# Fitting a minibinder to 14 kDa phosphohistidine phosphatase

The surface that this binder covers on 14 kDa phosphohistidine phosphatase includes a lysine and an arginine on strands, the start of a helix, a loop bearing a methionine, and the tyrosine that ends the chain. The 77-residue minibinder meets it with its second and third helices and the loop between them.

Target sequence: MTAADLPQIPDVDIDSDGVFKYVLIRVHAVPPSGAPAGESKEIVRGYKWAEYHADIYDKVSAEMQKKGYDCECLGGGRISHQSQDKKIHVYGYSMGYGRAQHSISTEKIKARYPDYEVTWADDGY

Starting binder: SDDEILDRFEAELEEAFRDDEERRALLLDQVGDYRKVKNRPSLEEFFERLVPSFRSVFGSEELAEEIRELFERVAGQ

Predicted complex (target, then binder):
């Protein structure tokens, strides 16, 4: 099975409404069959079902690995998603993975939600 | 082992903050979040991050010192 095209992996997949943990993940192609792959991109994943940051990363990285990608967690935080007000706030950190570079996450979220006010802060937990 | 130290630390946090649900929940969440990471940073690095973070979030030198003392007790120092 060939690796999926990197652009077909969504840059952002987050739940609506509430405060939940998120991780920033670098996804890069693995050339197990001799295919050259220097490509990578960062993706944002955040879900209310996750008790811990590792719950998100372990699930997403396993899914990516089945598609022929390797992953690296670039840190985590929390997302406050207020869909009624069209506001998203990105903040906090993960004790195990570190603080994500929230400015990167925010730029990707803005591209996905162009009519939202998306802000970030390094403060919080 | 690191897990035994973390078990004792969680027990100390439960007792020390039994009347402060917000701070207790936050601290236990941070320990749990750390424990679940594969190839996680060392226990020493974890505590070096934890203490200043809570000093900053809660604005309390007293809280920060209390957490440090709990850690040192369970780590055998």
């Amino acid at each position: 099975m060939t690796a999926a095209d990197l652009p077909q992996i969504p840059d952002v997949d987050i739940d609506s409404d509430g405060v939940f943990k998120y991780v920033l993940i670098r996804v890069h192609a693995v050339p197990p069959s001799g295919a050259p792959a220097g490509e990578s991109k960062e993706i944002v994943r955040g879900y209310k079902w996750a008790e811990y940051h590792a719950d998100i990363y372990d699930k997403v990285s396993a899914e990516m690995q089945k598609k022929g990608y390797d992953c690296e967690c670039l840190g985590g935080g929390r997302i406050s998603h207020q869909s009624q007000d069209k506001k998203i706030h990105v903040y906090g950190y993960s004790m195990g993975y570190g603080r994500a570079q929230h400015s990167i996450s925010t730029e990707k979220i803005k591209a996905r939600y162009p009519d939202y006010e998306v802000t970030w802060a390094d403060d919080g937990y | 082992s690191d897990d035994e130290i973390l078990d004792r630390f969680e027990a100390e946090l439960e007792e020390a903050f039994r009347d402060d649900e917000e701070r207790r929940a936050l601290l236990l969440d941070q320990v749990g979040d750390y424990r679940k990471v594969k190839n996680r940073p060392s226990l020493e690095e974890f505590f070096e991050r934890l203490v200043p973070s809570f000093r900053s979030v809660f604005g309390s030198e007293e809280l920060a010192e209390e957490i440090r003392e709990l850690f040192e007790r369970v780590a055998g120092q």

All structures and binding effects described here are computed predictions, not experimental findings. Each variant is made from the working design, the best so far, and compared with it. Replacements are always in the binder and carry forward only where stated.

## The second helix and the connecting loop

What happens with Leu26→Phe in helix 2, Val37→Ala in the loop and Glu45→Ile in helix 3? The combination is predicted to be harmful. Binder position 26 still rests on target Tyr125, position 37 still meets target Gly96 and Tyr97, and position 45 has no lasting contact either way. Binder Lys36 loses its salt bridge to target Asp55, although contacts with target Met95 are added. Alanine may fill its spot less well than valine, but it is not tested alone.

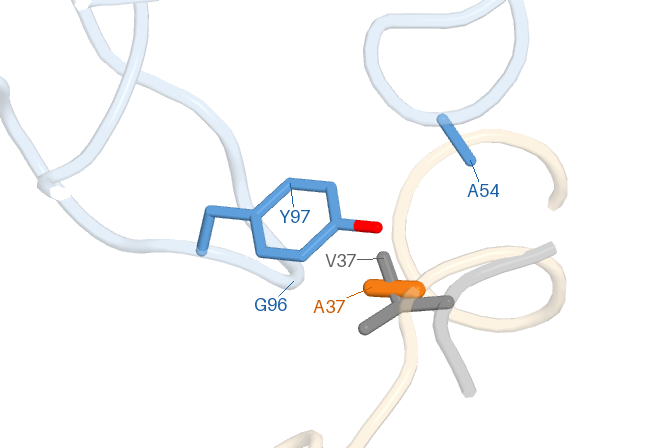
Val37→Ala beside target Ala54, Gly96 and Tyr97, with the old side chain gray, the new one orange and target residues blue. Dashes in these pictures mark polar contacts in a single prediction; the text counts only contacts that most of the models share.

How do Tyr34→Trp in helix 2 and Ser56→Glu in helix 3 fare? They are predicted to be harmless, leaving the design about level, and are not kept. Tryptophan settles against target Met95, which tyrosine only grazes, and the glutamate brushes target Asp123. Binder Asp33 gains a hydrogen bond to the Met95 backbone but stops leaning on target Tyr52, so gains and losses may cancel.

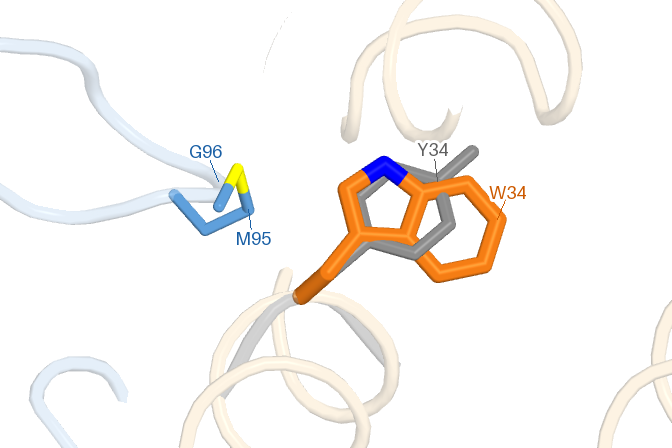
Tyr34→Trp beside target Met95 and Gly96.

What about Tyr34→Leu, Lys36→Arg and Val37→Phe, where helix 2 runs into the loop? This variant is predicted to be very harmful. It cannot be placed reliably on the target, so its contacts are unknown. Phenylalanine may be too bulky for valine's place against target Gly96 and Tyr97, though the other replacements could also contribute.

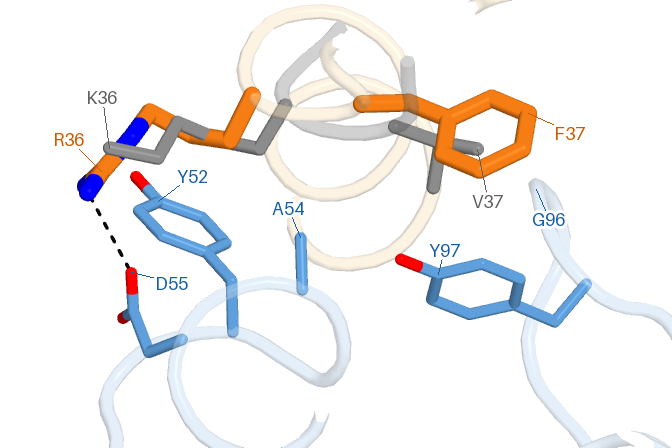
Lys36→Arg and Val37→Phe with target Tyr52, Asp55, Gly96 and Tyr97.

What if Val37→Ala comes with Val57→Glu in helix 3? The pair is predicted to be harmful. Both positions keep their target partners, Gly96 and Tyr97 for the alanine and Tyr125 for the glutamate. Elsewhere, binder Asp33 loses its packing against target Tyr52 while contacts with target Met95 grow. These shifts do not clearly explain the decline.

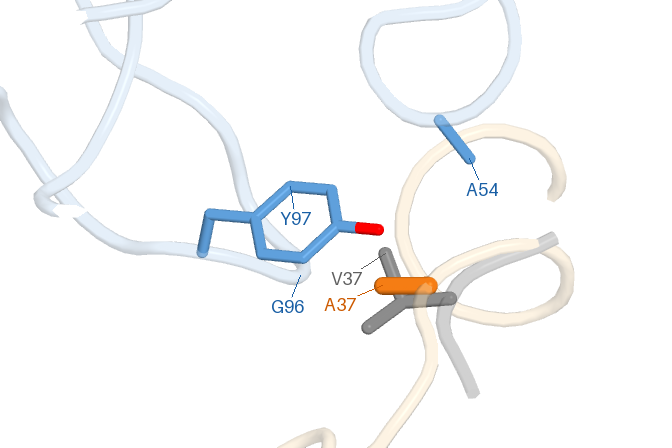
Val37→Ala with target Ala54, Gly96 and Tyr97.

How does the design respond to Asp33→Tyr in helix 2 and Lys38→Arg in the loop? The predicted effect is severely harmful, and no dependable bound arrangement emerges. In the working design, Asp33 forms a salt bridge with target Lys21 and hydrogen bonds with target His53 and Ser94, whereas binder Lys38 hardly reaches the target. Trading that small, well-connected acid for a large neutral ring is the likelier cause.

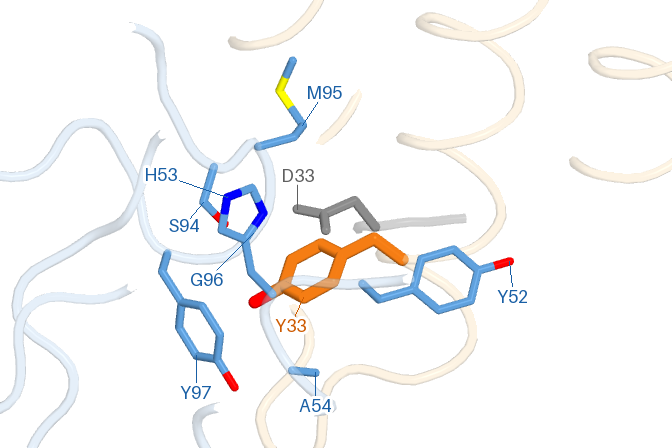
Asp33→Tyr among target Tyr52, His53, Ser94 and Met95.

What do Leu26→Phe and Val37→Ala do with binder Glu45 left in place? They are predicted to be very harmful, and the binder's position becomes uncertain. The earlier variant that also carries Ile45 suffers less, a difference the contacts do not explain.

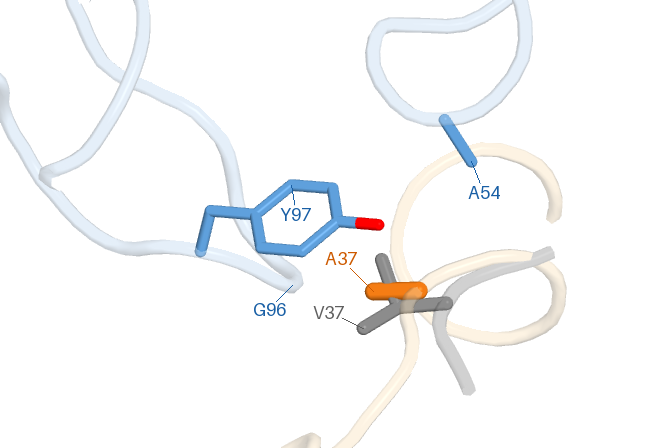
Val37→Ala near target Ala54, Gly96 and Tyr97.

What follows from Asp29→Pro and Asp33→Glu, a turn apart on helix 2? This pairing is predicted to be harmful. Binder Asp29 forms salt bridges with target Lys21 and Arg78, and proline gives up both. The longer Glu33 retains target Lys21 and His53 but loses the hydrogen bond to Ser94. Lost charge pairing plausibly matters, as may proline's tendency to distort a helix.

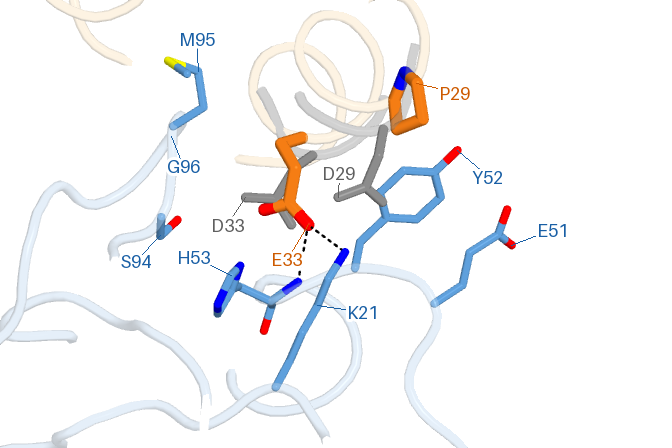
Asp29→Pro and Asp33→Glu with target Lys21, Tyr52, His53 and Ser94.

## Both helices around target Met95 and Tyr125

Where do Tyr34→Phe and Lys36→Ser lead when joined by Arg49→Tyr in helix 3? The set is predicted to be harmless but no real gain, so the working design stands. Serine loses the salt bridge to target Asp55, and tyrosine gives up arginine's hydrogen bond to the target Met95 backbone. Both new rings lie against Met95, with Tyr49 also meeting target Tyr93, so packing may make up for the lost polar contacts.

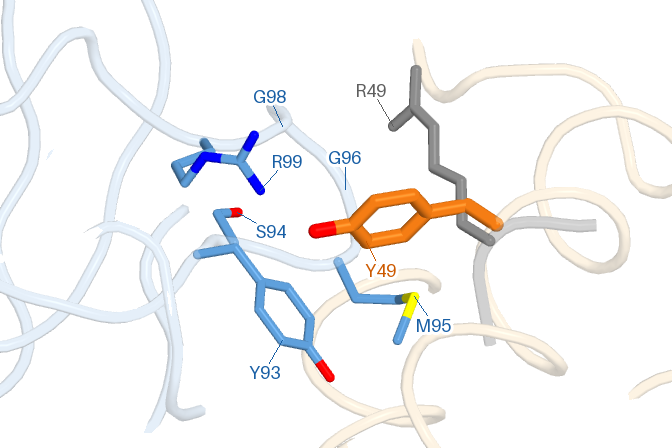
Arg49→Tyr beside target Tyr93, Ser94 and Met95.

What comes of Asp2→Ser in helix 1 together with Val57→Glu? This variant is predicted to be helpful and becomes the working design. Position 2 makes no stable contact, and position 57 lies against target Tyr125 before and after, so the contacts offer no explanation. Since Glu57 fares worse alongside Ala37, suspicion falls on that alanine, although Ser2 may bring its own benefit.

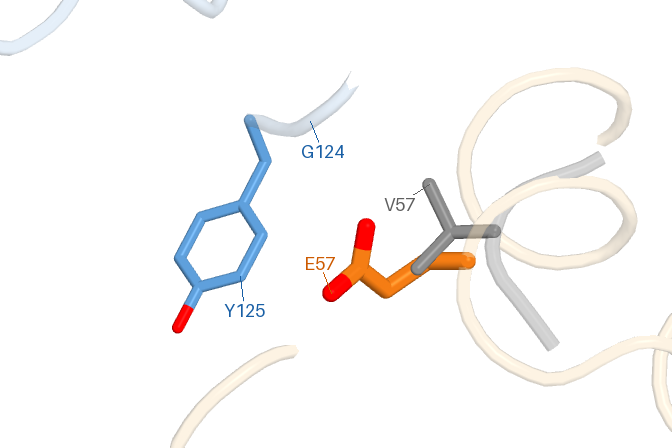
Val57→Glu beside target Gly124 and Tyr125.

How does this new design take Val37→Ala, Arg49→Asn and Ser56→Glu? Together they are predicted to be very harmful. The shorter Asn49 engages target Tyr93 but loses arginine's packing and hydrogen bond with target Met95. Binder Glu56 now sits close to target Asp123, where like charges may repel. Glu56 is tolerated in an earlier variant, so any penalty probably depends on its surroundings.

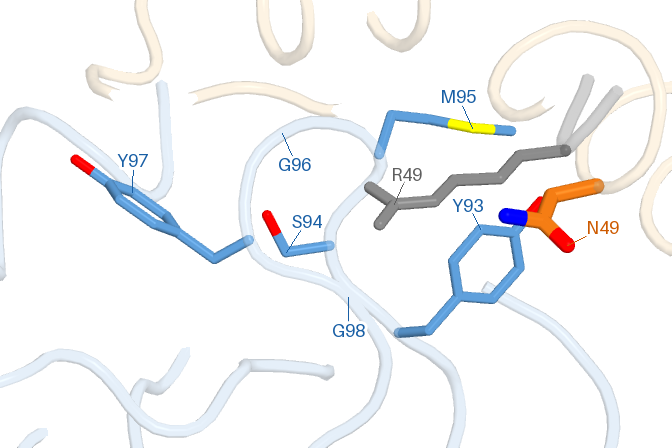
Arg49→Asn with target Tyr93, Met95 and Gly96.

What is the effect of Gln30→Met in helix 2 and Glu57→Lys? The prediction is that they are helpful, and both carry forward. Methionine keeps glutamine's contact with target Met95 and also reaches target Tyr125, which Lys57 now only skims. Binder Arg49 adds a backbone hydrogen bond to target Tyr93, while binder Leu50 leaves Met95. A flexible nonpolar side chain spanning two target residues may help, but neither replacement is isolated.

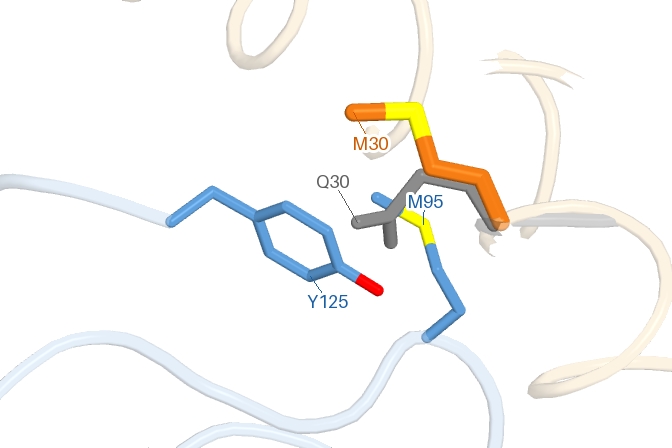
Gln30→Met with target Met95 and Tyr125.

And if Met30→Gln is combined with Leu26→Phe and, in helix 3, Ser53→Ala? The trio is predicted to be helpful and joins the working design. All three new side chains lie against target Tyr125, and the restored glutamine also hydrogen-bonds to it. Ala53 lacks serine's hydroxyl but bonds to target Tyr93 through its backbone, and binder Leu50 returns to target Met95. A better fit around Tyr125 may explain the gain. Phe26 evidently can be accommodated, and both earlier variants containing it also carry Ala37.

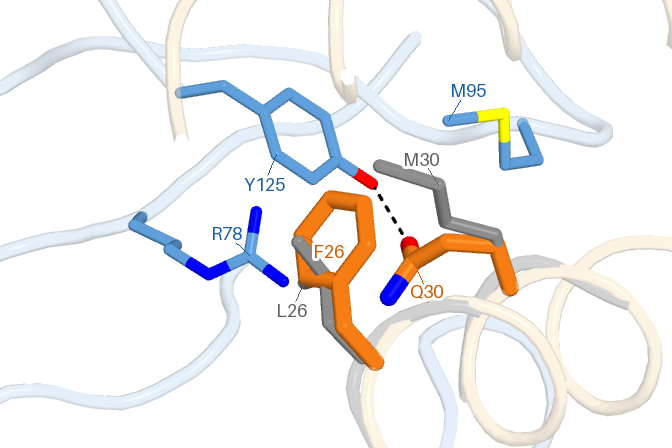
Met30→Gln and Leu26→Phe with target Arg78, Met95 and Tyr125.

## The polar contacts and their neighbours

What do Gly32→Thr and Asp33→Thr do to helix 2? They are predicted to be very harmful, leaving no trustworthy model of the complex. Binder Gly32 scarcely meets the target, but Asp33 hydrogen-bonds to target His53 and the backbones of His53 and Met95. Threonine probably cannot reproduce that network, and adjacent β-branched residues may also weaken the helix.

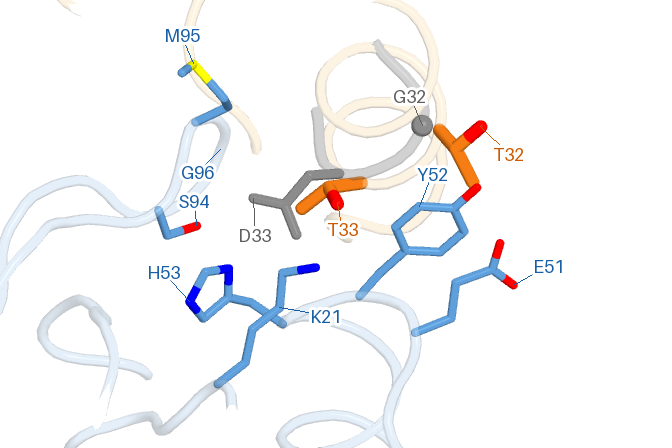
Gly32→Thr and Asp33→Thr, overlaid on the working design's pose, with target Lys21, Tyr52, His53 and Met95.

How about Phe26→Trp with Arg49→Glu? This pair is predicted to be strongly harmful. Glu49 hydrogen-bonds to target Tyr93 but loses arginine's packing there and its hold on target Met95. Trp26 stays on target Tyr125, while binder Gln30 loses that partner, perhaps displaced by the larger ring. Salt bridges regained with target Lys21 and Arg78 apparently do not compensate.

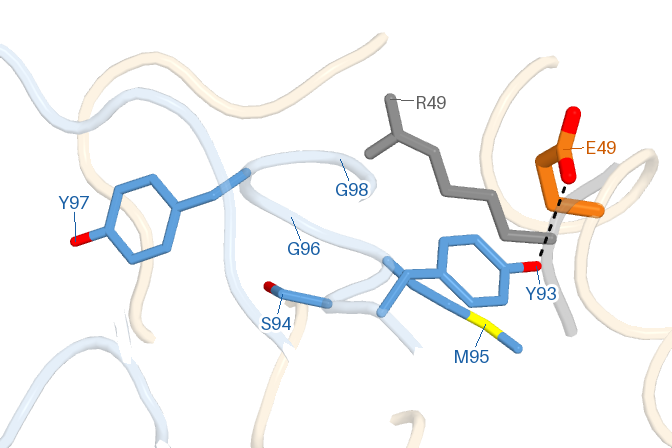
Arg49→Glu near target Tyr93, Ser94 and Met95.

What results from Val37→Ala with Pro52→Ala in helix 3? The outcome is predicted to be very harmful. Ala37 keeps valine's partners, position 52 loses a faint touch on target Tyr93, and binder Leu50 slips off target Met95. These modest changes do not readily account for so large a decline.

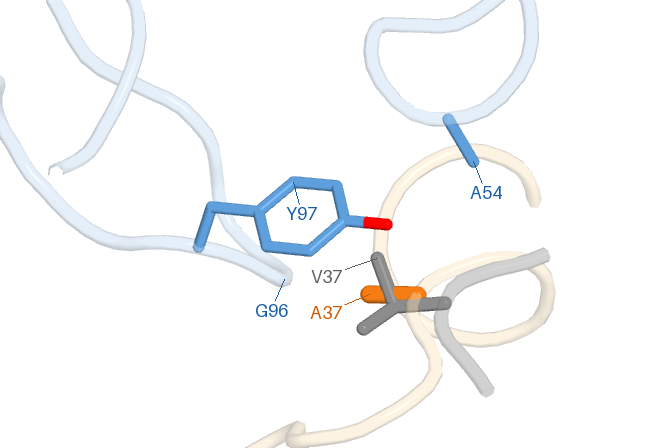
Val37→Ala alongside target Ala54, Gly96 and Tyr97.

What happens when Asp29→Glu accompanies Leu50→Asn and Ala53→Leu in helix 3? The variant is predicted to be severely harmful, with no reliable placement on the target. Asparagine puts a polar group where leucine meets target Met95, Leu53 may crowd target Tyr93 and Tyr125, and a longer acid may pair differently with target Lys21. Any of these could contribute.

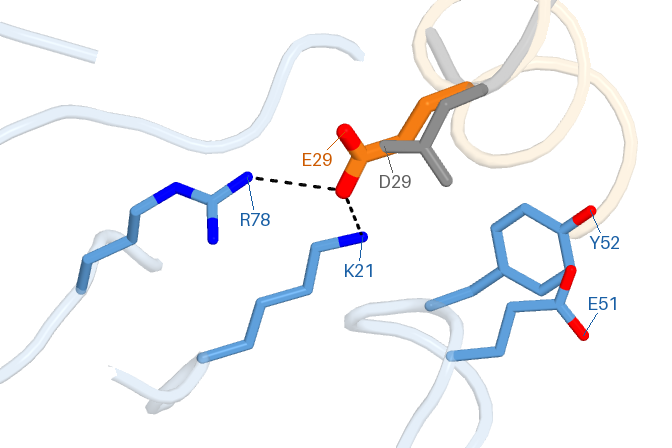
Asp29→Glu with target Lys21, Glu51, Tyr52 and Arg78.

## The interface as a whole

The best design is the one produced by Leu26→Phe, Met30→Gln and Ser53→Ala. It differs from the start by Asp2→Ser, Leu26→Phe, Ser53→Ala and Val57→Lys, and is predicted to be far better, with a confidently modelled interface.

Final binder: SSDEILDRFEAELEEAFRDDEERRAFLLDQVGDYRKVKNRPSLEEFFERLVPAFRSKFGSEELAEEIRELFERVAGQ

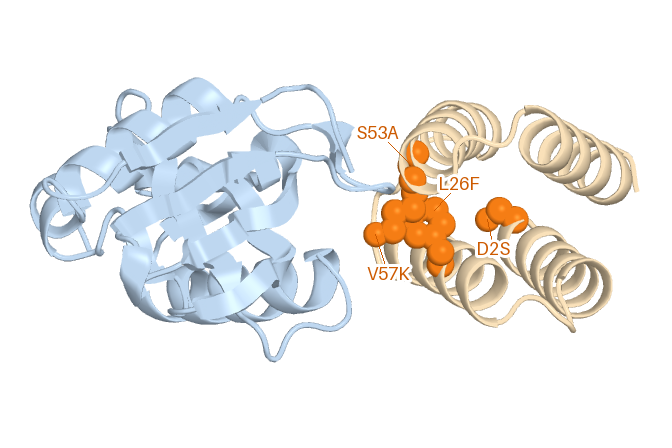
The final complex, with the target pale blue, the binder pale orange and side chains that differ from the start as orange spheres.

The predictions favor short acids at binder positions 29 and 33, the first paired with target Lys21 and the second hydrogen-bonded to target His53 and nearby backbone. They favor surrounding target Met95 with binder Gln30, Phe46, Leu50 and a long side chain at 49, here an arginine that both packs and hydrogen-bonds. Around target Tyr125, the preferred binder combination is aromatic Phe26, polar Gln30 and small Ala53. In the binder's loop, compact nonpolar Val37 and Pro41 cover target Gly96.

Because replacements come in groups, the cautions are inferences. Every variant that alters binder Asp29, Asp33 or Val37 is predicted to be worse. The predictions also argue against asparagine or glutamate at binder position 49, and against combining a polar residue at 50 with a bulky one at 53.